Scientist: The target is small ribosomal subunit protein bS20 from Chloroflexota: MPAKKTHKQSVKRNERNHSVLSNTRSIVANARKDLASGDRDTAVESVRLAMRVLDRAVQKGILHKKNASRRKSRLAIHLNNM

The starting binder is this nanobody: QVQLVESGGGVVQPGRSLRLSCAASGFTGPIQFMGWYRQAPGKQRELVARILILFDIKNYADSVKGRFTISRDNSKNTMYLQMNSLKPEDTAVYYCAASEDVLSFHNFDHWGQGTQVTVSS

The predicted pose of the binder on its target:
């Protein structure tokens, strides 16, 4: 009985975590695409969203802070060199 | 079938408040973005406020920051816009919008019919 309840709760948490990770990856990938396009105004908006999403994923305990910091730094450097 | 229904519009004096509601129904998957847009006569439709739901990330147009607040009911599928300190410049038709795709934040897939907000003396 306890194992069944614990398993159901673990499955729900894993599905939420997968959604957060999947959406984070998509949003970061879109920011990289916009940076490569050369349209600075679009890229600024996409990078700002990606940075906020990375921070929230760390806050939720789903992404490691070093991973998020590395991704944010790469986005910021790319945006600054436009 | 997907429906977004706005309510709460009206005519108010400057400095007053209104609260808009958007009831969403008919979505088969999770809604990823919801937002409020407005269009004044002769002007382009503009974003007022947006929420990325899974992350609880909110964005506001500069012209409404500090005056407008977007929120959602915890039971979900109802979004609100609290509009304080209303100005004549806020006069517009306000539209609710939603998307099931996190990459559609510029290009919302579903739109409501709009509700009129008029701010005048």
């Amino acid at each position: 009985m306890p194992a069944k309840k614990t398993h159901k709760q673990s499955v729900k948490r894993n599905e939420r975590n997968h959604s957060v990770l999947s959406n984070t990856r998509s949003i970061v990938a879109n920011a990289r695409k916009d940076l490569a396009s050369g349209d600075r105004d679009t890229a600024v908006e996409s990078v700002r969203l990606a940075m906020r999403v990375l921070d929230r994923a760390v806050q939720k305990g789903i992404l490691h802070k070093k991973n998020a910091s590395r991704r944010k730094s790469r986005l910021a450097i790319h945006l600054n060199n436009m | 079938q997907v429906q977004l229904v706005e309510s709460g519009g009206g005519v108010v004096q400057p400095g007053r408040s209104l609260r808009l509601s958007c009831a969403a129904s008919g979505f088969t998957g999770p809604i990823q973005f919801m937002g409020w847009y407005r269009q004044a006569p002769g002007k382009q439709r503009e974003l007022v406020a947006r929420i990325l739901i899974l992350f609880d990330i909110k964005n506001y147009a500069d012209s409404v920051k500090g005056r407008f607040t977007i929120s959602r009911d915890n039971s979900k599928n109802t979004m609100y816009l609290q509009m304080n300190s209303l100005k004549p410049e806020d006069t517009a038709v306000y539209y609710c919008a939603a998307s099931e795709d996190v990459l559609s934040f510029h290009n919302f897939d579903h739109w409501g019919q709009g509700t009129q907000v008029t701010v005048s003396s």

Where do they meet?

Colleague: On a helical surface of the target, involving residues from Ser19 to Asp34 and from Thr42 to Lys60. Numbering runs sequentially along each chain, without an antibody scheme. The binder's CDR2 lies against target Ser19, Val20, Asn23, Arg52, Val53 and Arg56 and reaches Glu45. CDR3 covers target Asn23, Ser26, Ile27, Asn30, Glu45 and Leu49, while CDR1 hydrogen-bonds to Asn23. These structures and all effects on binding are model predictions, with no assay behind them.

Scientist: What happens with L54S?

Colleague: The binder's Leu54, in CDR2, rests against target Ser19 and Val20. With serine, predicted binding is essentially unchanged, and the start remains the running best. Ser54 gives up that packing and makes a backbone hydrogen bond to target Lys60, which may offset the loss.

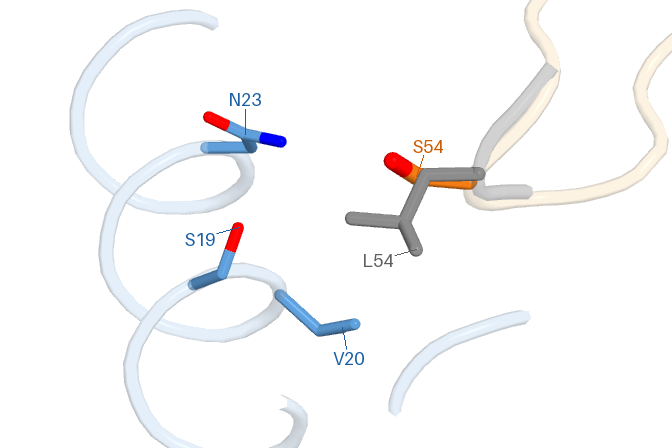
L54S near target Ser19, Val20 and Asn23, with the old side chain gray, the new one orange and target residues blue. Each close-up shows one of several predicted models, with close polar atoms joined by dashes; a bond that most other predictions lack is treated as absent in the text.

Scientist: And H106R, in CDR3?

Colleague: The binder's His106 lies against target Glu45 and hydrogen-bonds to it. This step ranks better and becomes the running best. Arg106 keeps the packing, forms salt bridges with target Asp34 and Glu45, and hydrogen-bonds to Ser46 and the Thr42 backbone. Its long, positively charged side chain probably suits this acidic patch because it can engage several partners at once.

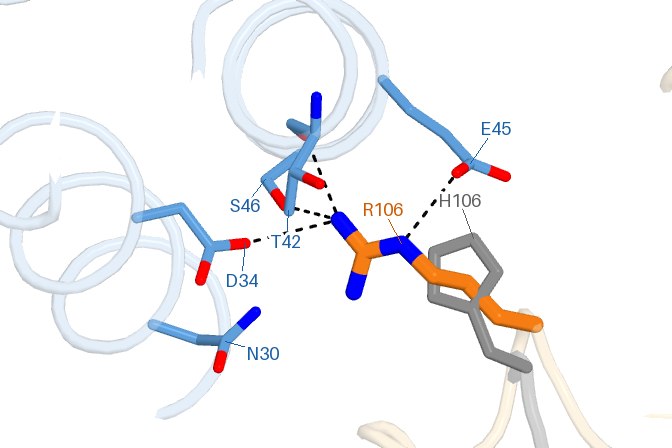
H106R with target Asp34, Thr42, Glu45 and Ser46.

Scientist: How does R50V/I57L fare?

Colleague: In CDR2, Arg50 forms a salt bridge with target Glu45, and Ile57 nestles against target Arg52, Val53 and Arg56. Computed binding goes down sharply, so the pair is dropped. Leu57 keeps the same neighbours, but Val50 has no lasting contact, and CDR3 loses its packing against target Glu45 and its bond to Thr42. Removing the charge seems the likelier cause, though neither substitution is tested alone.

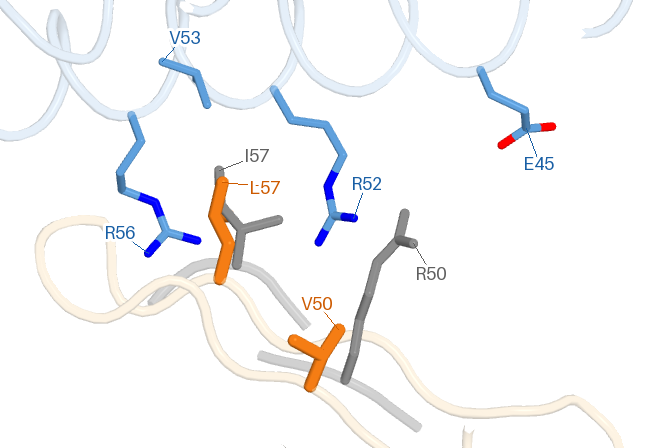
R50V/I57L with target Glu45, Arg52, Val53 and Arg56.

Scientist: What about G29S/K58I?

Colleague: Gly29 in CDR1 has no stable contact, and Lys58 in CDR2 bonds through its backbone to target Arg52. The design ranks about the same and is not kept. Ser29 also stays unengaged, and Ile58 retains the bond, as one might expect when the main chain supplies it.

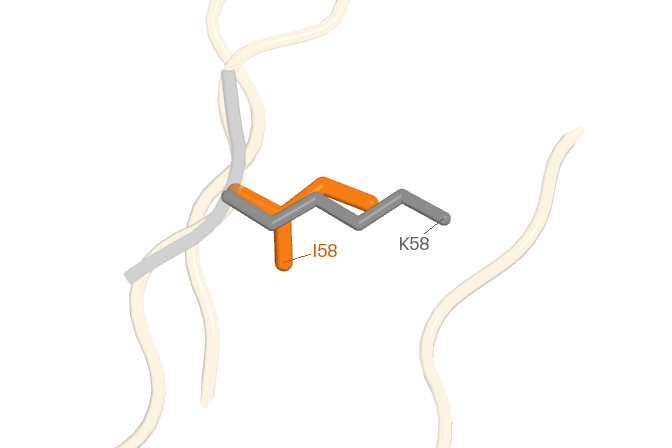
K58I, with no target residue close enough to be drawn.

Scientist: What does L103R/S104R do?

Colleague: In CDR3, Leu103 touches target Ile27 and Asn30 in the running best, while Ser104 has no regular partner. Predicted affinity increases, and both substitutions are carried forward. Arg103 touches only target Asn30, and Arg104 finds no lasting partner, so the contacts do not explain the gain or show which substitution supplies it.

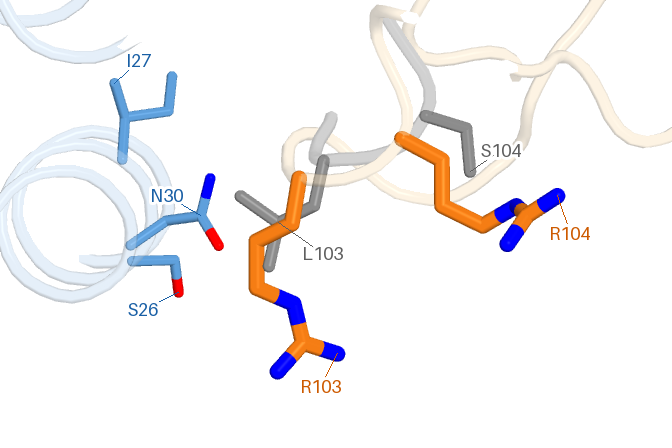
L103R/S104R with target Ser26, Ile27 and Asn30.

Scientist: And Q32S/I57Q?

Colleague: Gln32 in CDR1 hydrogen-bonds to target Asn23, and the binder's Ile57 sits against target Arg52, Val53 and Arg56. This ranks worse than the running best and is set aside. Ser32 loses its bond. Gln57 still touches target Arg52 and hydrogen-bonds to Arg56 but leaves Val53, and the backbone bonds from binder Phe55 and Lys58 disappear. A polar residue at 57 may unseat CDR2, although the shorter side chain at 32 could also contribute.

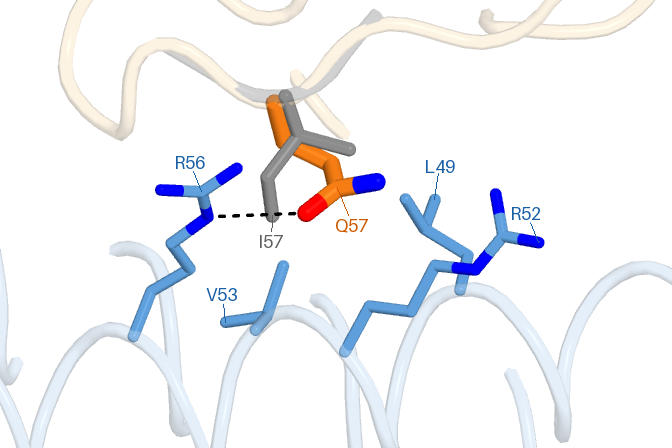
I57Q with target Leu49, Arg52, Val53 and Arg56.

Scientist: What comes of R103S/R106K?

Colleague: The binder's Arg103 touches target Asn30, and its Arg106 links target Asp34, Thr42, Glu45 and Ser46. Predicted binding is reduced, so both arginines stay. Ser103 still meets Asn30, but Lys106 keeps only the Glu45 salt bridge. That suggests charge alone cannot replace arginine's broad hydrogen-bonding group, though the change at 103 may share responsibility.

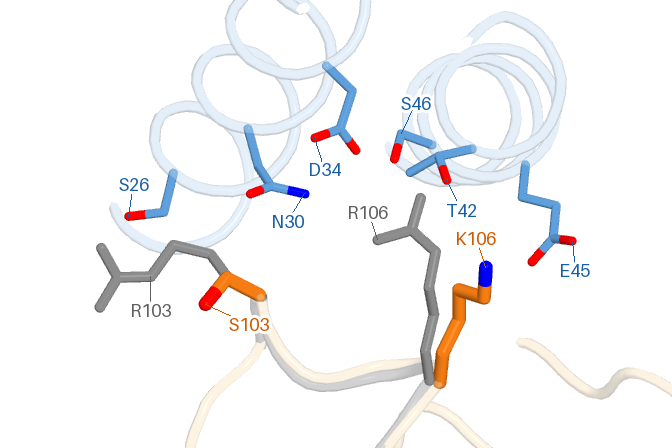
R103S/R106K with target Asn30, Asp34, Thr42, Glu45 and Ser46.

Scientist: How about F33Y/L54D?

Colleague: Phe33 in CDR1 only grazes target Leu49, and the binder's Leu54 leans on target Ser19 and Val20. Computed binding holds about level, and the running best stands. Tyr33 remains a marginal contact, while Asp54 hydrogen-bonds to target Asn23 and makes a backbone bond to Lys60. Again, position 54 seems able to trade packing for polar contacts.

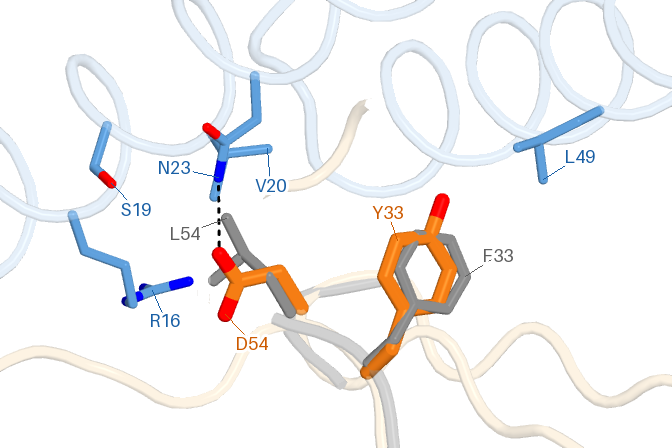
F33Y/L54D with target Ser19, Val20, Asn23 and Leu49.

Scientist: And F33W/R103T?

Colleague: The binder's Phe33 just brushes target Leu49, and its Arg103 lies against target Asn30. Computed binding goes up, making this the running best. Trp33 packs properly against Leu49, and Thr103 touches target Ser26 as well as Asn30. The salt bridge from binder Arg50 to target Glu45, which had lapsed, returns, while binder Phe105 loses contact with target Ser46. The larger ring plausibly fills space beside Leu49, but the gain belongs to the pair.

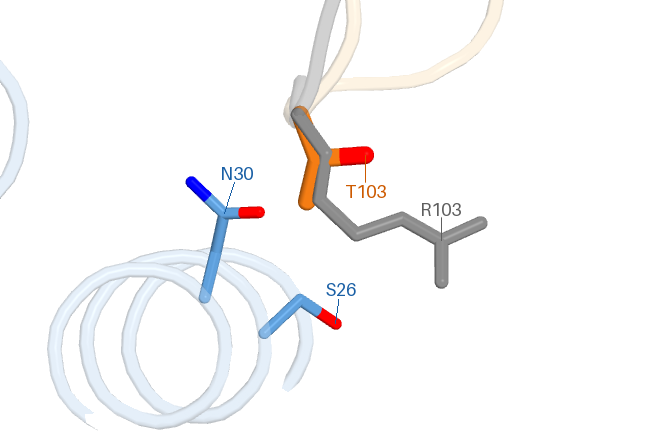
R103T with target Ser26 and Asn30.

Scientist: What is the effect of R106W?

Colleague: The binder's Arg106 bridges to target Asp34 and Glu45 and bonds to Thr42 and Ser46. With tryptophan, predicted affinity decreases, so arginine is retained. Trp106 merely rests against Glu45, and binder Arg50 and Phe105 lose their contacts with that glutamate. Aromatic bulk apparently cannot stand in for the charged network.

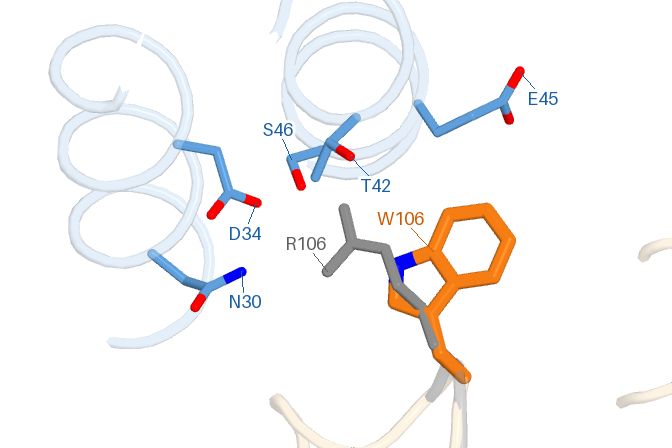
R106W with target Asp34, Thr42, Glu45 and Ser46.

Scientist: What about L52R/N59Q, in CDR2?

Colleague: The binder's Leu52 lightly touches target Ile27, Leu49 and Val53, and its Asn59 skims target Arg52. The step ranks far worse and is discarded. The new arginine hydrogen-bonds to target Asn23, while Gln59 only grazes target Leu49 and Arg52. Binder Gln32 loses its bond to Asn23, and binder Leu54 shifts from target Ser19 to Asn23. A long, charged side chain probably fits poorly among those hydrophobic neighbours, although the substitutions are not separated.

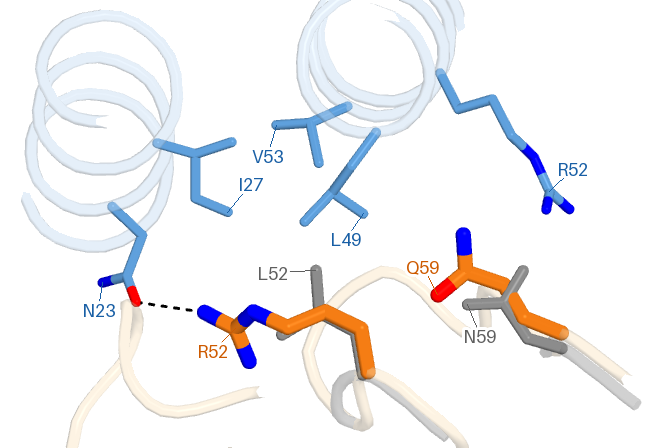
L52R/N59Q with target Asn23, Ile27, Leu49, Arg52 and Val53.

Scientist: How does I57V/R106H compare?

Colleague: The binder's Ile57 contacts target Arg52, Val53 and Arg56, and its Arg106 holds the network around target Asp34 and Glu45. Predicted binding is reduced, and neither substitution is kept. Val57 no longer reaches Val53, and His106 retains only packing and a hydrogen bond with Glu45, though binder Phe105 regains target Ser46. The earlier comparison of histidine with arginine points to 106, and the smaller valine may add to the cost.

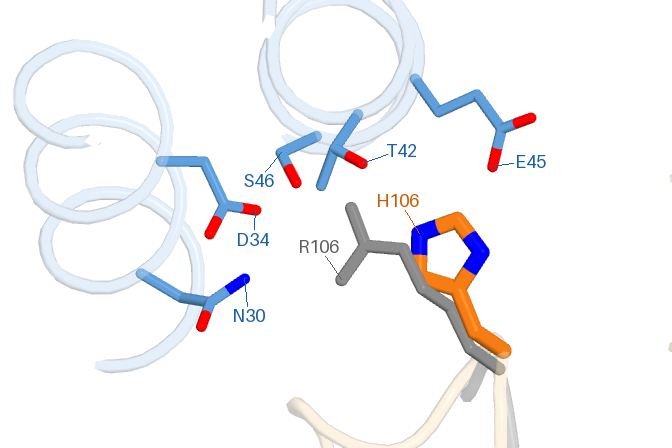
R106H with target Asp34, Thr42, Glu45 and Ser46.

Scientist: And Q32L/T103M?

Colleague: The binder's Gln32 hydrogen-bonds to target Asn23, and its Thr103 sits against target Ser26 and Asn30. Computed binding goes down, leaving the running best in place. Met103 keeps the same partners, whereas Leu32 hardly reaches Asn23. Leucine's side chain cannot hydrogen-bond, which is a plausible reason, but an effect of methionine is not excluded.

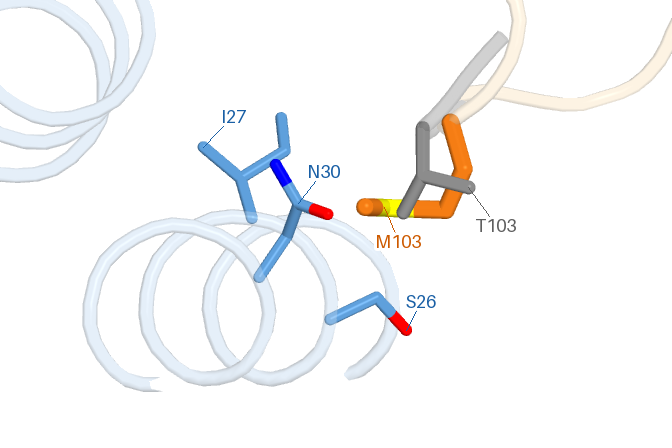
T103M with target Ser26, Ile27 and Asn30.

Scientist: What does D56N do?

Colleague: Asp56 in CDR2 makes a backbone hydrogen bond to target Arg56. Predicted affinity stays much the same, and aspartate remains. Asn56 makes the same bond, so the negative charge seems to contribute little here.

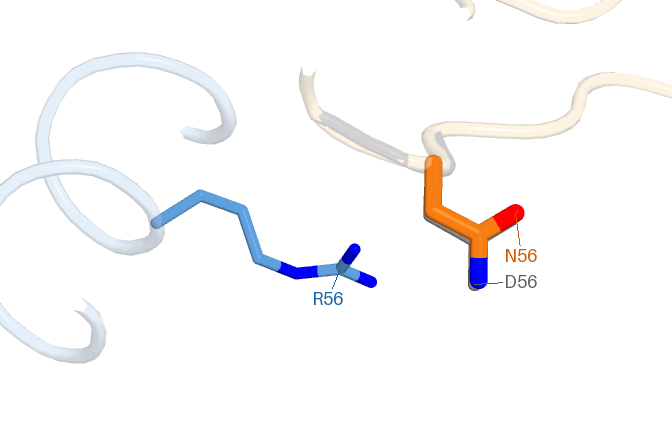
D56N with target Arg56.

Scientist: And N59D?

Colleague: The binder's Asn59 makes only glancing contact with target Arg52. This ranks about level with the running best and is not adopted. Asp59 does form a salt bridge with that arginine, but the cost of pulling water away from the charges may cancel the benefit.

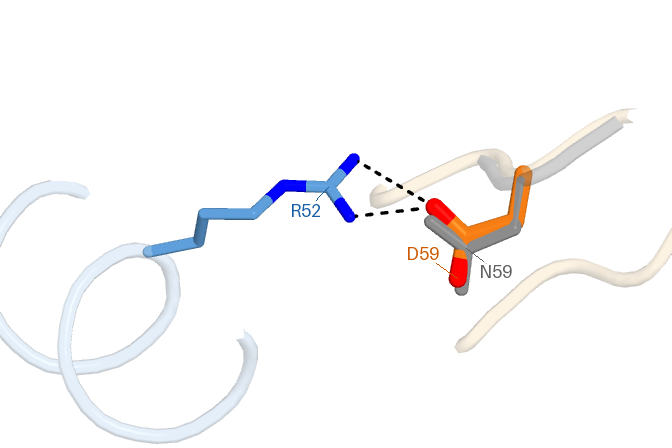
N59D with target Arg52.

Scientist: What happens with V102I/F105Y?

Colleague: In CDR3, Val102 lies against target Asn23 and Ile27, and Phe105 against target Glu45 and Leu49. Predicted binding is about unchanged, so the pair is not carried forward. Both new residues keep those partners, probably because the substitutions are conservative. Elsewhere, binder Leu54 moves from target Ser19 to Asn23, and binder Gln32 and Arg106 lose their hydrogen bonds to target Asn23 and Ser46, respectively, at no evident net cost.

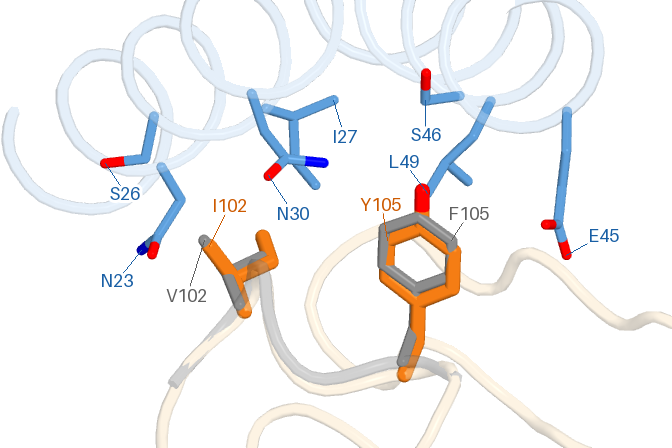
V102I/F105Y with target Asn23, Ile27, Glu45 and Leu49.

Scientist: How about D101N/T103L?

Colleague: Asp101 in CDR3 has no persistent contact, and the binder's Thr103 meets target Ser26 and Asn30. Computed binding scarcely moves, and the running best stands. Asn101 stays unengaged, while Leu103 adds target Ile27 to its neighbours. That extra hydrophobic contact appears to bring little in this pairing.

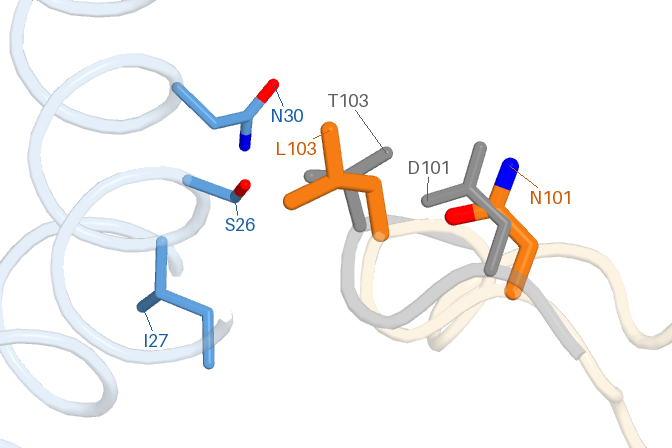
D101N/T103L with target Ser26, Ile27 and Asn30.

Scientist: And Q32H/T103L?

Colleague: The binder's Gln32 bonds to target Asn23, with its Thr103 beside target Ser26 and Asn30. The design ranks about the same and is not kept. His32 preserves the hydrogen bond, and Leu103 again adds target Ile27. Histidine can apparently do glutamine's job here.

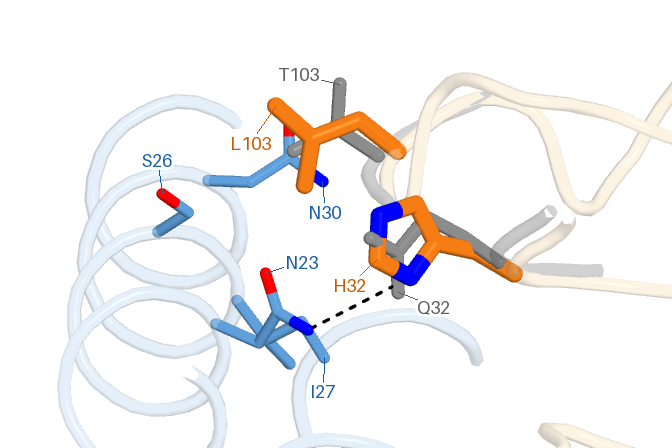
Q32H/T103L with target Asn23, Ser26, Ile27 and Asn30.

Scientist: Which design is best overall?

Colleague: The one carrying F33W/L103T/S104R/H106R relative to the start. It ranks far better than the start, and its interface is predicted with confidence. Its sequence is: QVQLVESGGGVVQPGRSLRLSCAASGFTGPIQWMGWYRQAPGKQRELVARILILFDIKNYADSVKGRFTISRDNSKNTMYLQMNSLKPEDTAVYYCAASEDVTRFRNFDHWGQGTQVTVSS

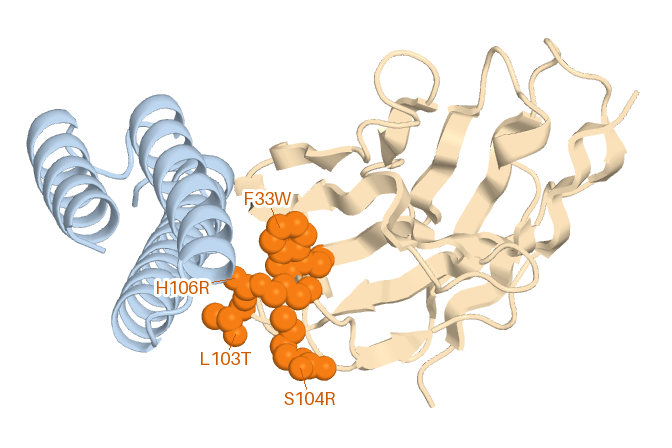
The whole final complex, with the target pale blue, the binder pale orange and the side chains that differ from the start as orange spheres.

Scientist: So what does this target want from a binder?

Colleague: The predictions most clearly favor arginine at binder position 106, reaching target Asp34, Thr42, Glu45 and Ser46. Histidine and tryptophan each rank worse there, as does a pair containing lysine. With less certainty, since the evidence comes from paired substitutions, they favor binder Arg50 beside target Glu45, Trp33 against target Leu49, Ile57 reaching target Val53, and glutamine or histidine at 32 for target Asn23.

Binder Phe55, which is never varied, also carries the interface, along with an aliphatic side chain at 102 and an aromatic one at 105. Positions 56 and 58 bond through the backbone and tolerate the substitutions tried, and 54 accepts small polar residues. Thr103 and Arg104 belong to the best design, but their individual value is unresolved.

The largest predicted losses come with the pairs that remove the binder's Arg50 or put arginine in place of its Leu52, so both moves are best avoided. Overall, the predictions favor arginines at the target's acidic patch and hydrophobic side chains facing its Ile27, Leu49 and Val53.